# Substitutions in a minibinder against a methyltransferase DNA-binding domain

The target was methylated-DNA-[protein]-cysteine S-methyltransferase DNA binding domain-containing protein.

Target sequence: MAGYLISFPIPYFSNILKFVVYHESYIGEPTLTAPFTPSEIWYLLSRIPEGSVVTYGQLANMAGAPGYARVVGNILKQLPAGTDLPWHRVINGKGQISFPEGSSRYHLQILRLEQEGVVISSGKINLKNHQWHGE

Starting binder sequence: QFNVDFSGLSDSEKEEKAHEMFDNLFREFRERIREARAAGGAGSAAAAEEIARLRRERRRNMAELTKLIMEKLAQ

In silico complex, binder last:
Amino acid sequence: MAGYLISFPIPYFSNILKFVVYHESYIGEPTLTAPFTPSEIWYLLSRIPEGSVVTYGQLANMAGAPGYARVVGNILKQLPAGTDLPWHRVINGKGQISFPEGSSRYHLQILRLEQEGVVISSGKINLKNHQWHGE
Amino acid sequence: QFNVDFSGLSDSEKEEKAHEMFDNLFREFRERIREARAAGGAGSAAAAEEIARLRRERRRNMAELTKLIMEKLAQ
Repeated sequence: MAGYLISFPIPYFSNILKFVVYHESYIGEPTLTAPFTPSEIWYLLSRIPEGSVVTYGQLANMAGAPGYARVVGNILKQLPAGTDLPWHRVINGKGQISFPEGSSRYHLQILRLEQEGVVISSGKINLKNHQWHGE
Repeated sequence: QFNVDFSGLSDSEKEEKAHEMFDNLFREFRERIREARAAGGAGSAAAAEEIARLRRERRRNMAELTKLIMEKLAQ
């Protein structure tokens, strides 16, 4: 009786499968007129490679809805701070971090991007050097 | 529909297969939406309706694929 394991934690999935497990269960029914669901954006977010960035407009375009960058931004703001999804890899079209300078999110995003080898100078990222071209 | 078979696959191989299935789903619908938009003129109500239908279809397919992957991982 003693010496067997009652249970192990369920094996953690890869980043792509984690988006499926963690966030699908929190999504209410999307409106039928929405250009994309949060889950669709979270999938696309999960695809951004380490050391690369995309813009909010690029994510909207990848979802087949060019011009919906603001809706993408609103979806990403809903992610909890402890998420495994790489929200830090998303920046604005000017190559800048969108959070207010001095906020905790601003500093955390810089830290995570720098840990991945992304060069940030005066709050700006050179998109020519770091923008993912998966589209 | 989707045929998900993870038999004999390592964790990294399962990830690659899942990536490929979701990538194909998004590529297919992005192309179909692009074609529907291009087929309509400015302000085309028919193009807008077809795009909305395609977005609903993608949403359903993504939910189905997600559910099936979860079921196969639980085996």

All structures and binding outcomes described here were computed, and none was measured experimentally.

## 1. T66N+M70V

Predicted binding was weaker for T66N+M70V than for the starting design, which remained the template. On binder helix 2, N66 kept the threonine's contact with target V20 and added a hydrogen bond to target S39, while position 70 exchanged target V20 for V21. Binder R58 lost its hydrogen bond to the target P35 backbone, possibly offsetting the new bond.

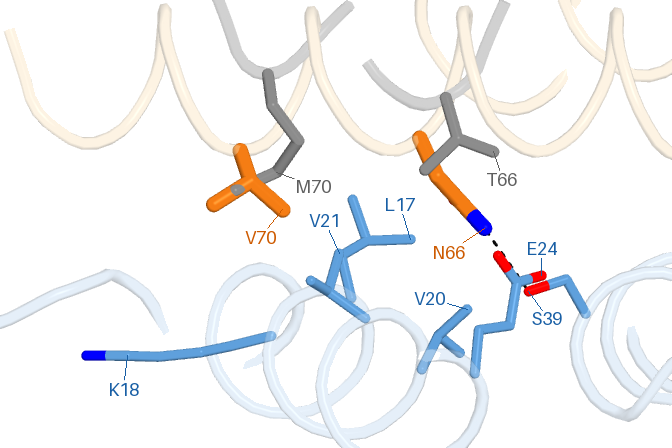
T66N+M70V near target V20, V21 and S39, with old side chains gray, new ones orange and target residues blue. These views use one predicted model apiece and draw its polar contacts as dashes; only those that persist from model to model count as bonds in the text.

## 2. D23L+F26L+R58Y

D23L+F26L+R58Y sent computed binding sharply down, and the mutant could not be placed reliably. In the template, binder D23 (helix 1) and R58 (helix 2) formed salt bridges with target R47 and E40, respectively, while binder F26 lay against target E40, Y43 and L44. Removing both charges and that ring probably eliminated several anchors at once.

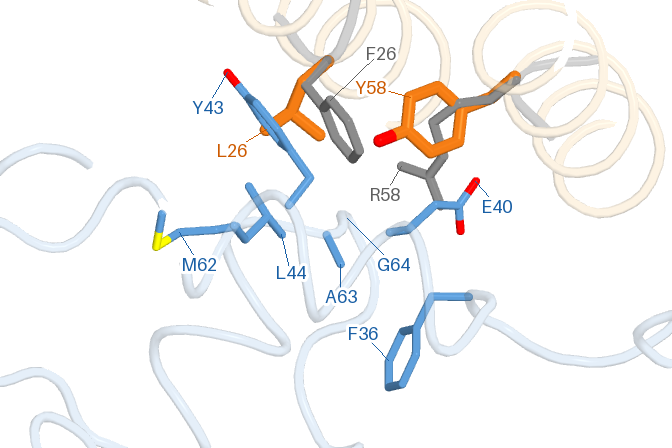
F26L+R58Y overlaid on the template pose near target E40, Y43 and L44.

## 3. R37T+A63K

R37T+A63K left predicted binding about the same and was not kept. Threonine lost the hydrogen bond from binder R37, on helix 1, to the target G64 backbone. Binder position 63, previously without a steady partner, now grazed target E24. Either both contacts mattered little or their effects cancelled.

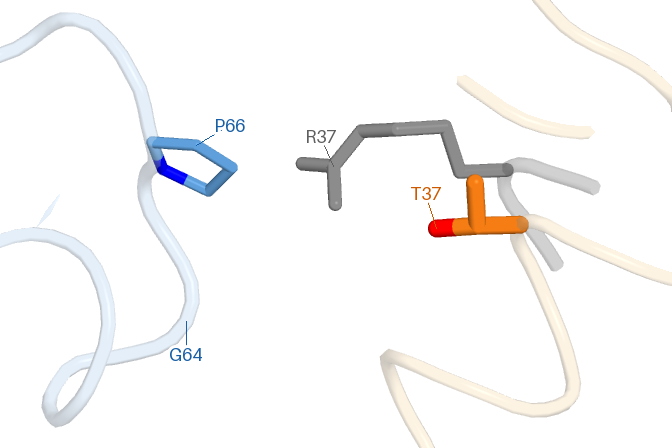
R37T beside target G64 and P66.

## 4. F22Q+R59P+M70L

With F22Q+R59P+M70L, predicted binding was much weaker. The binder shifted: its position 22 kept target Y43 but lost V20, while its L70 reached target I16 as well as V20. Binder P59 still touched target P30 and T37 but lacked the arginine's hydrogen bonds to the target backbone at T31 and A34. Proline may also have strained helix 2.

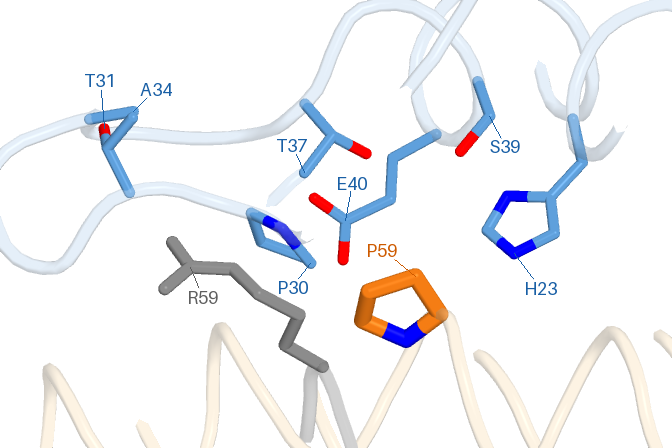
R59P near target P30, T31, A34 and T37.

## 5. R55K+R58L

Computed binding fell steeply for R55K+R58L, leaving no dependable model of the complex. Binder R55 had rested against target P35, and binder R58 had paired with target E40 while hydrogen-bonding to the target backbone at P35 and A63. Lysine preserved the first arginine's charge, but leucine could supply none of the second's polar bonds.

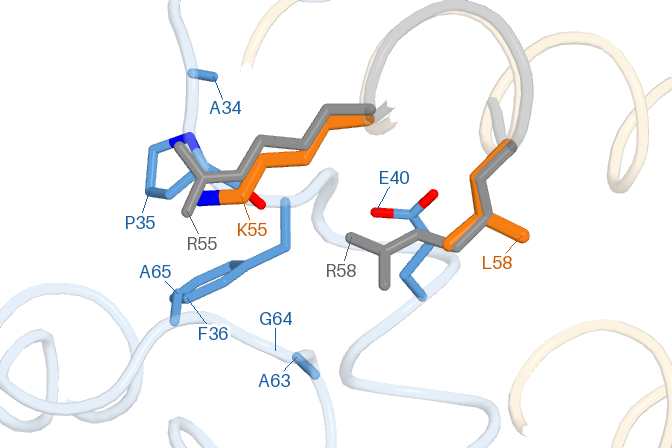
R55K+R58L overlaid on the template pose near target P35, E40 and A63.

## 6. R55W+R58L

The R55W+R58L mutant also had far weaker predicted binding and an uncertain position. Tryptophan can stack against a proline such as target P35, but it brought no rescue here. The shared R58L substitution was the likeliest cause in both mutants, although it was never tested alone.

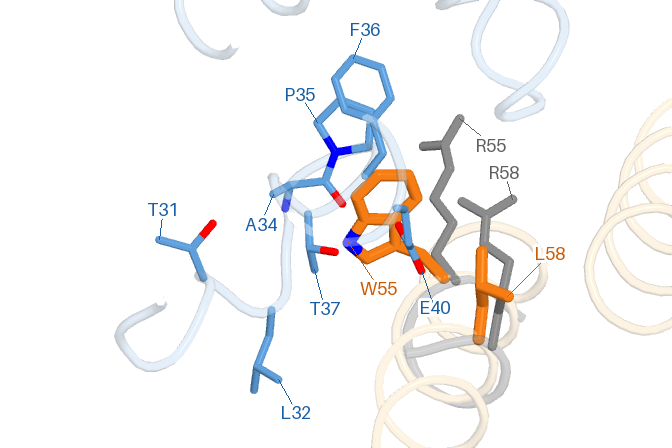
R55W+R58L overlaid on the template pose near target A34, P35 and E40.

## 7. R30W+R56M

R30W+R56M lowered computed binding greatly, and no reliable arrangement emerged. Binder R30, on helix 1, had leaned against target M62, whereas binder R56, on helix 2, had no lasting contact. A rigid indole may have fitted poorly in place of the flexible, charged R30.

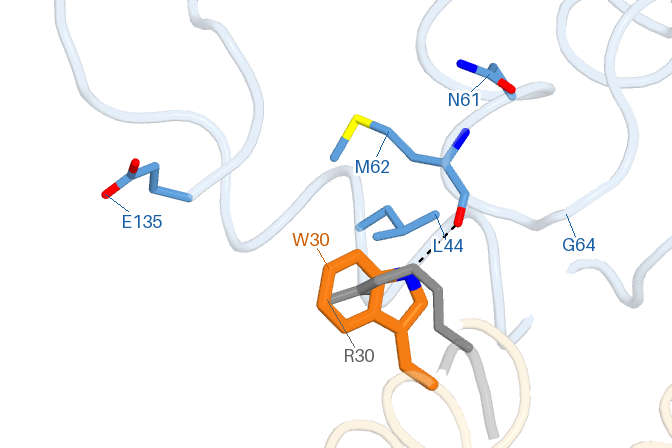
R30W near target L44, M62 and E135.

## 8. D23V+L73V

Predicted binding became much weaker with D23V+L73V, and the binding mode was unresolved. Valine could replace neither binder D23's salt bridge with target R47 nor its side-chain hydrogen bonding to target Y43. Near the end of helix 2, shortening binder L73 may also have cost its contact with target F13.

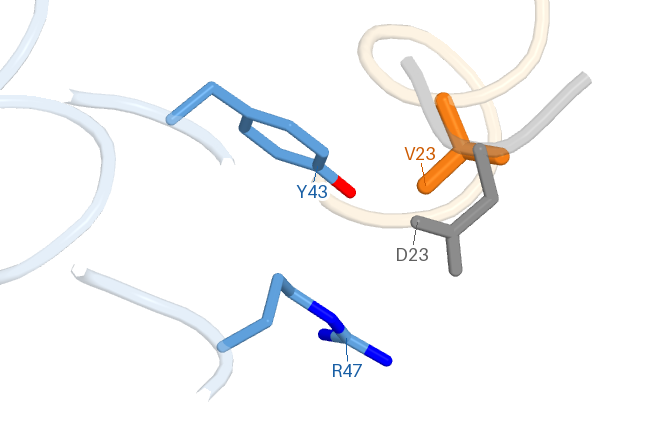
D23V beside target Y43 and R47.

## 9. E15Q+A63R

Computed binding was essentially unchanged by E15Q+A63R, so the template stood. Binder position 15, on helix 1, moved from target S14 and I16 to F13, and binder R63 gained a salt bridge with target E24. Losses elsewhere may have balanced this gain, including the contacts of binder M62 and M70 with target F19 and V20, respectively.

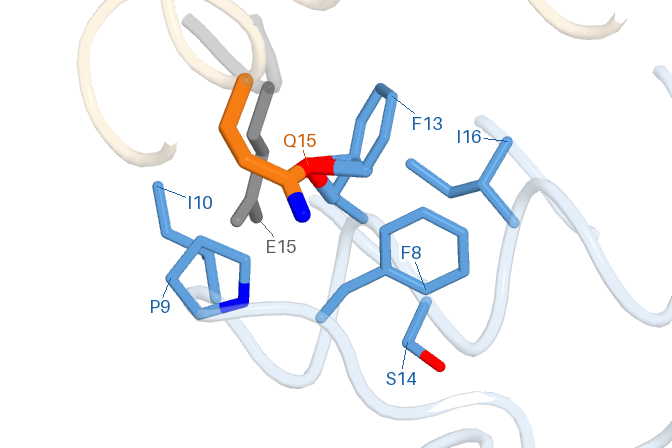
E15Q near target F13, S14 and I16.

## 10. R56A+M70L

R56A+M70L gave stronger predicted binding and became the template. Binder position 70 moved from target V20 to L17 and K18, and the shifted pose brought binder E15, A18 and H19 against target F13. Binder position 56 had no steady contact before or after. Improved nonpolar packing was a plausible explanation, but neither substitution could be credited alone.

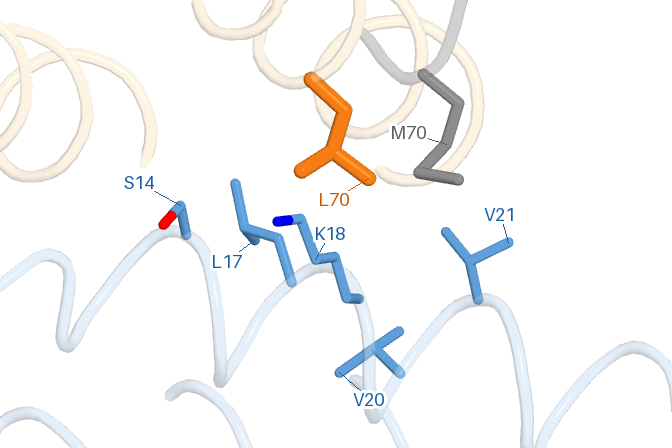
M70L near target L17, K18 and V20.

## 11. F22Y+R58A+M62A

Against the new template, F22Y+R58A+M62A drove computed binding far down. The alanines gave up binder R58's bonds to target E40 and A63 and binder M62's packing against target S39 and E40. The binder adopted a different pose, its position 22 leaving target F13, L17 and Y43 for I16, F19 and V20. Truncating both helix 2 side chains probably loosened the original arrangement.

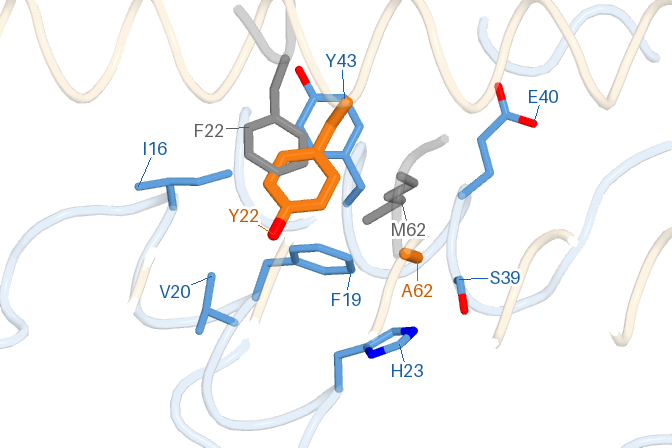
F22Y+M62A near target I16, F19, V20, S39 and E40.

## 12. D11A+F22L+G43D

Computed binding went up with D11A+F22L+G43D, and all three substitutions were carried forward. On helix 1, binder A11 touched target P9, where aspartate had made no steady contact. Binder L22 retained target F13 and Y43 but lost L17, suggesting that an aromatic ring was unnecessary there. Binder loop position 43 stayed out of the interface. The contacts did not establish which change helped.

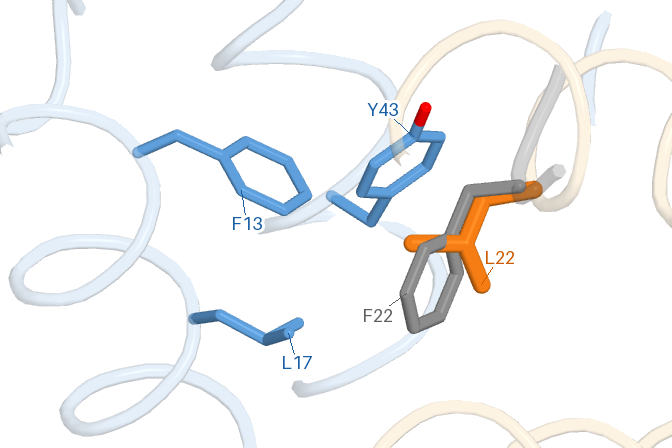
F22L beside target F13, L17 and Y43.

## 13. R30W+R58M

For R30W+R58M, predicted binding was far weaker, with no trustworthy placement. In the template, binder R30 and R58 formed salt bridges with target E135 and E40, respectively. Both replacements offered bulk without charge, consistent with a need for basic side chains opposite these glutamates.

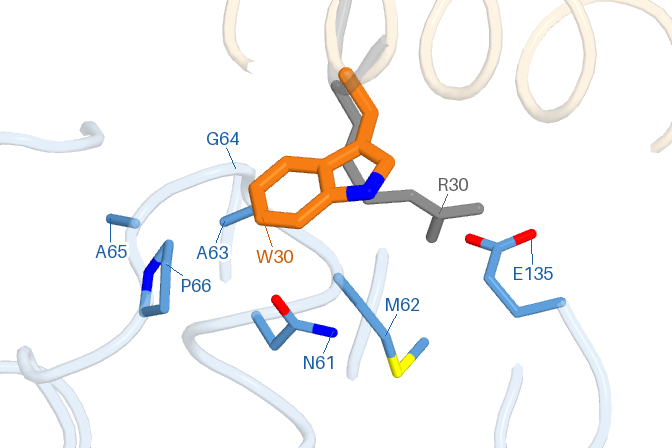
R30W overlaid on the template pose near target M62 and E135.

## 14. F26Y+L70F

A large drop in computed binding followed F26Y+L70F, and the complex could not be modelled with confidence. Binder F26 had fitted against target E40, Y43 and L44, and binder L70 against target L17, K18 and Y22. Both substitutions added volume, so crowding was possible, as was a penalty for burying the new hydroxyl.

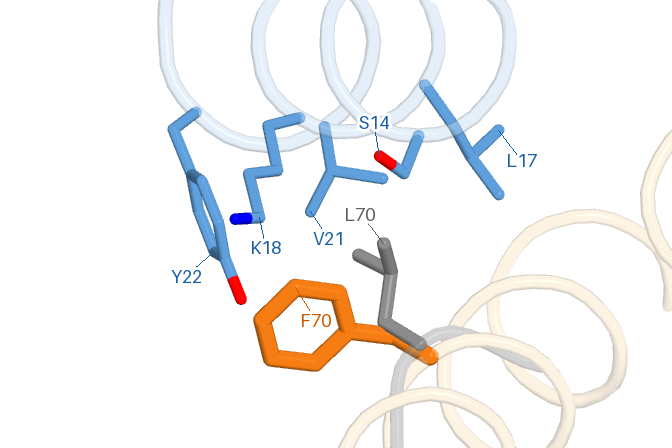
L70F overlaid on the template pose near target L17, K18 and Y22.

## 15. M62F+T66A

M62F+T66A strengthened predicted binding, making this mutant the template. Binder F62 kept the methionine's contacts with target S39 and E40 and exchanged target Y43 for V20. One helical turn away, binder A66 kept target L17 but lost V21. A larger ring beside a smaller, nonpolar neighbor may have matched this surface better, although their effects were not separated.

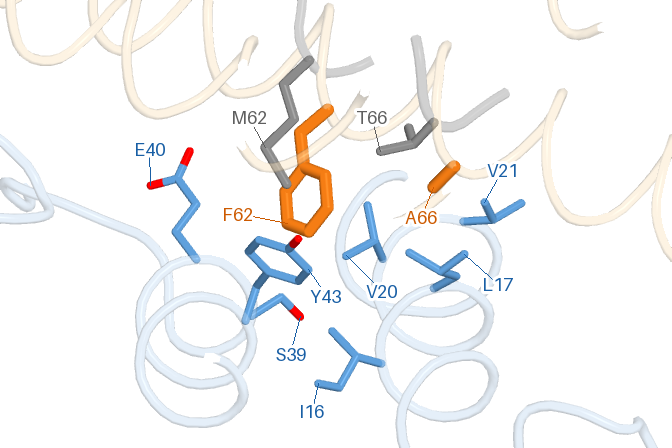
M62F+T66A near target L17, V20, S39 and E40.

## 16. D23E+R37Q+A56V

Computed binding went down with D23E+R37Q+A56V, which was not retained. Binder E23 preserved the salt bridge with target R47 but lost the hydrogen bond to target Y43. Binder Q37 only brushed target G64 and P66, lacking the arginine's bond to the G64 backbone. New contacts, including binder V56 with target P30 and binder R59 with target E24, evidently did not compensate.

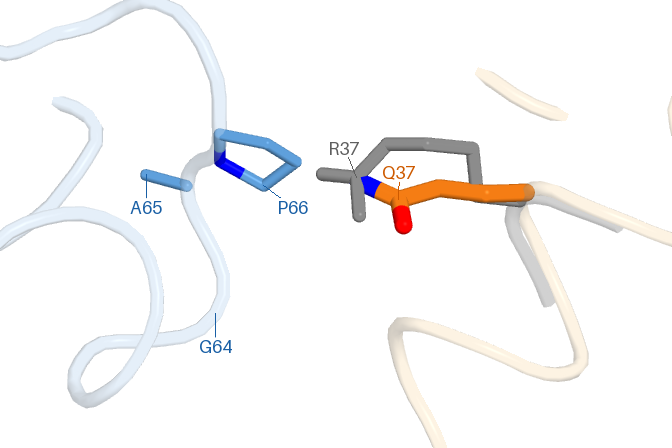
R37Q beside target G64, A65 and P66.

## Final design and target preferences

Mutant 15 was the best design. It carried D11A+F22L+G43D+R56A+M62F+T66A+M70L, and its predicted binding was much stronger than that of the starting design.

Final binder sequence: QFNVDFSGLSASEKEEKAHEMLDNLFREFRERIREARAAGGADSAAAAEEIARLRAERRRNFAELAKLILEKLAQ

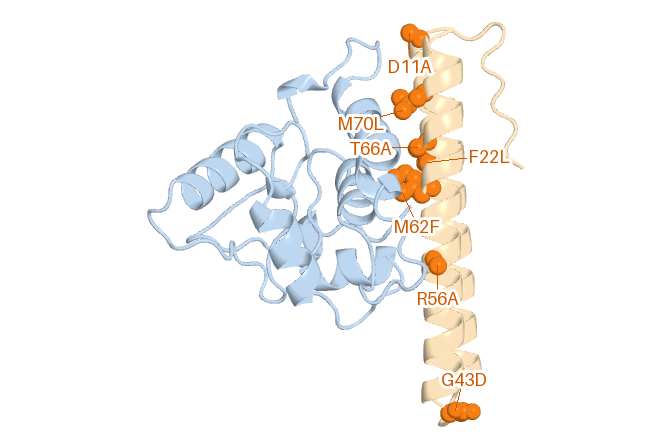
The final complex, with the target pale blue, the binder pale orange and side chains differing from the start shown as orange spheres.

The predictions favored a binder that matched the target's charges. Binder R58 paired with target E40 and bonded to the target backbone at P35 and A63. Binder D23 engaged target Y43 and R47, and binder R27 and R30 met target E135. Binder R37, R55 and R59 added contacts with target loops.

They also favored hydrophobic side chains of suitable size: binder L22 against target F13 and Y43, binder F26 against target Y43 and L44, binder F62 against target V20, and binder A66 and L70 against target L17.

The clearest changes to avoid were uncharged replacements at binder positions 23, 30 and 58, which always accompanied much weaker predicted binding. Proline at binder position 59 and the bulkier F26Y+L70F pair also appeared in strongly disfavored mutants, while mutants with a positive charge at binder position 63 showed no net gain. Because every mutant combined substitutions, these preferences for individual positions remained inferences.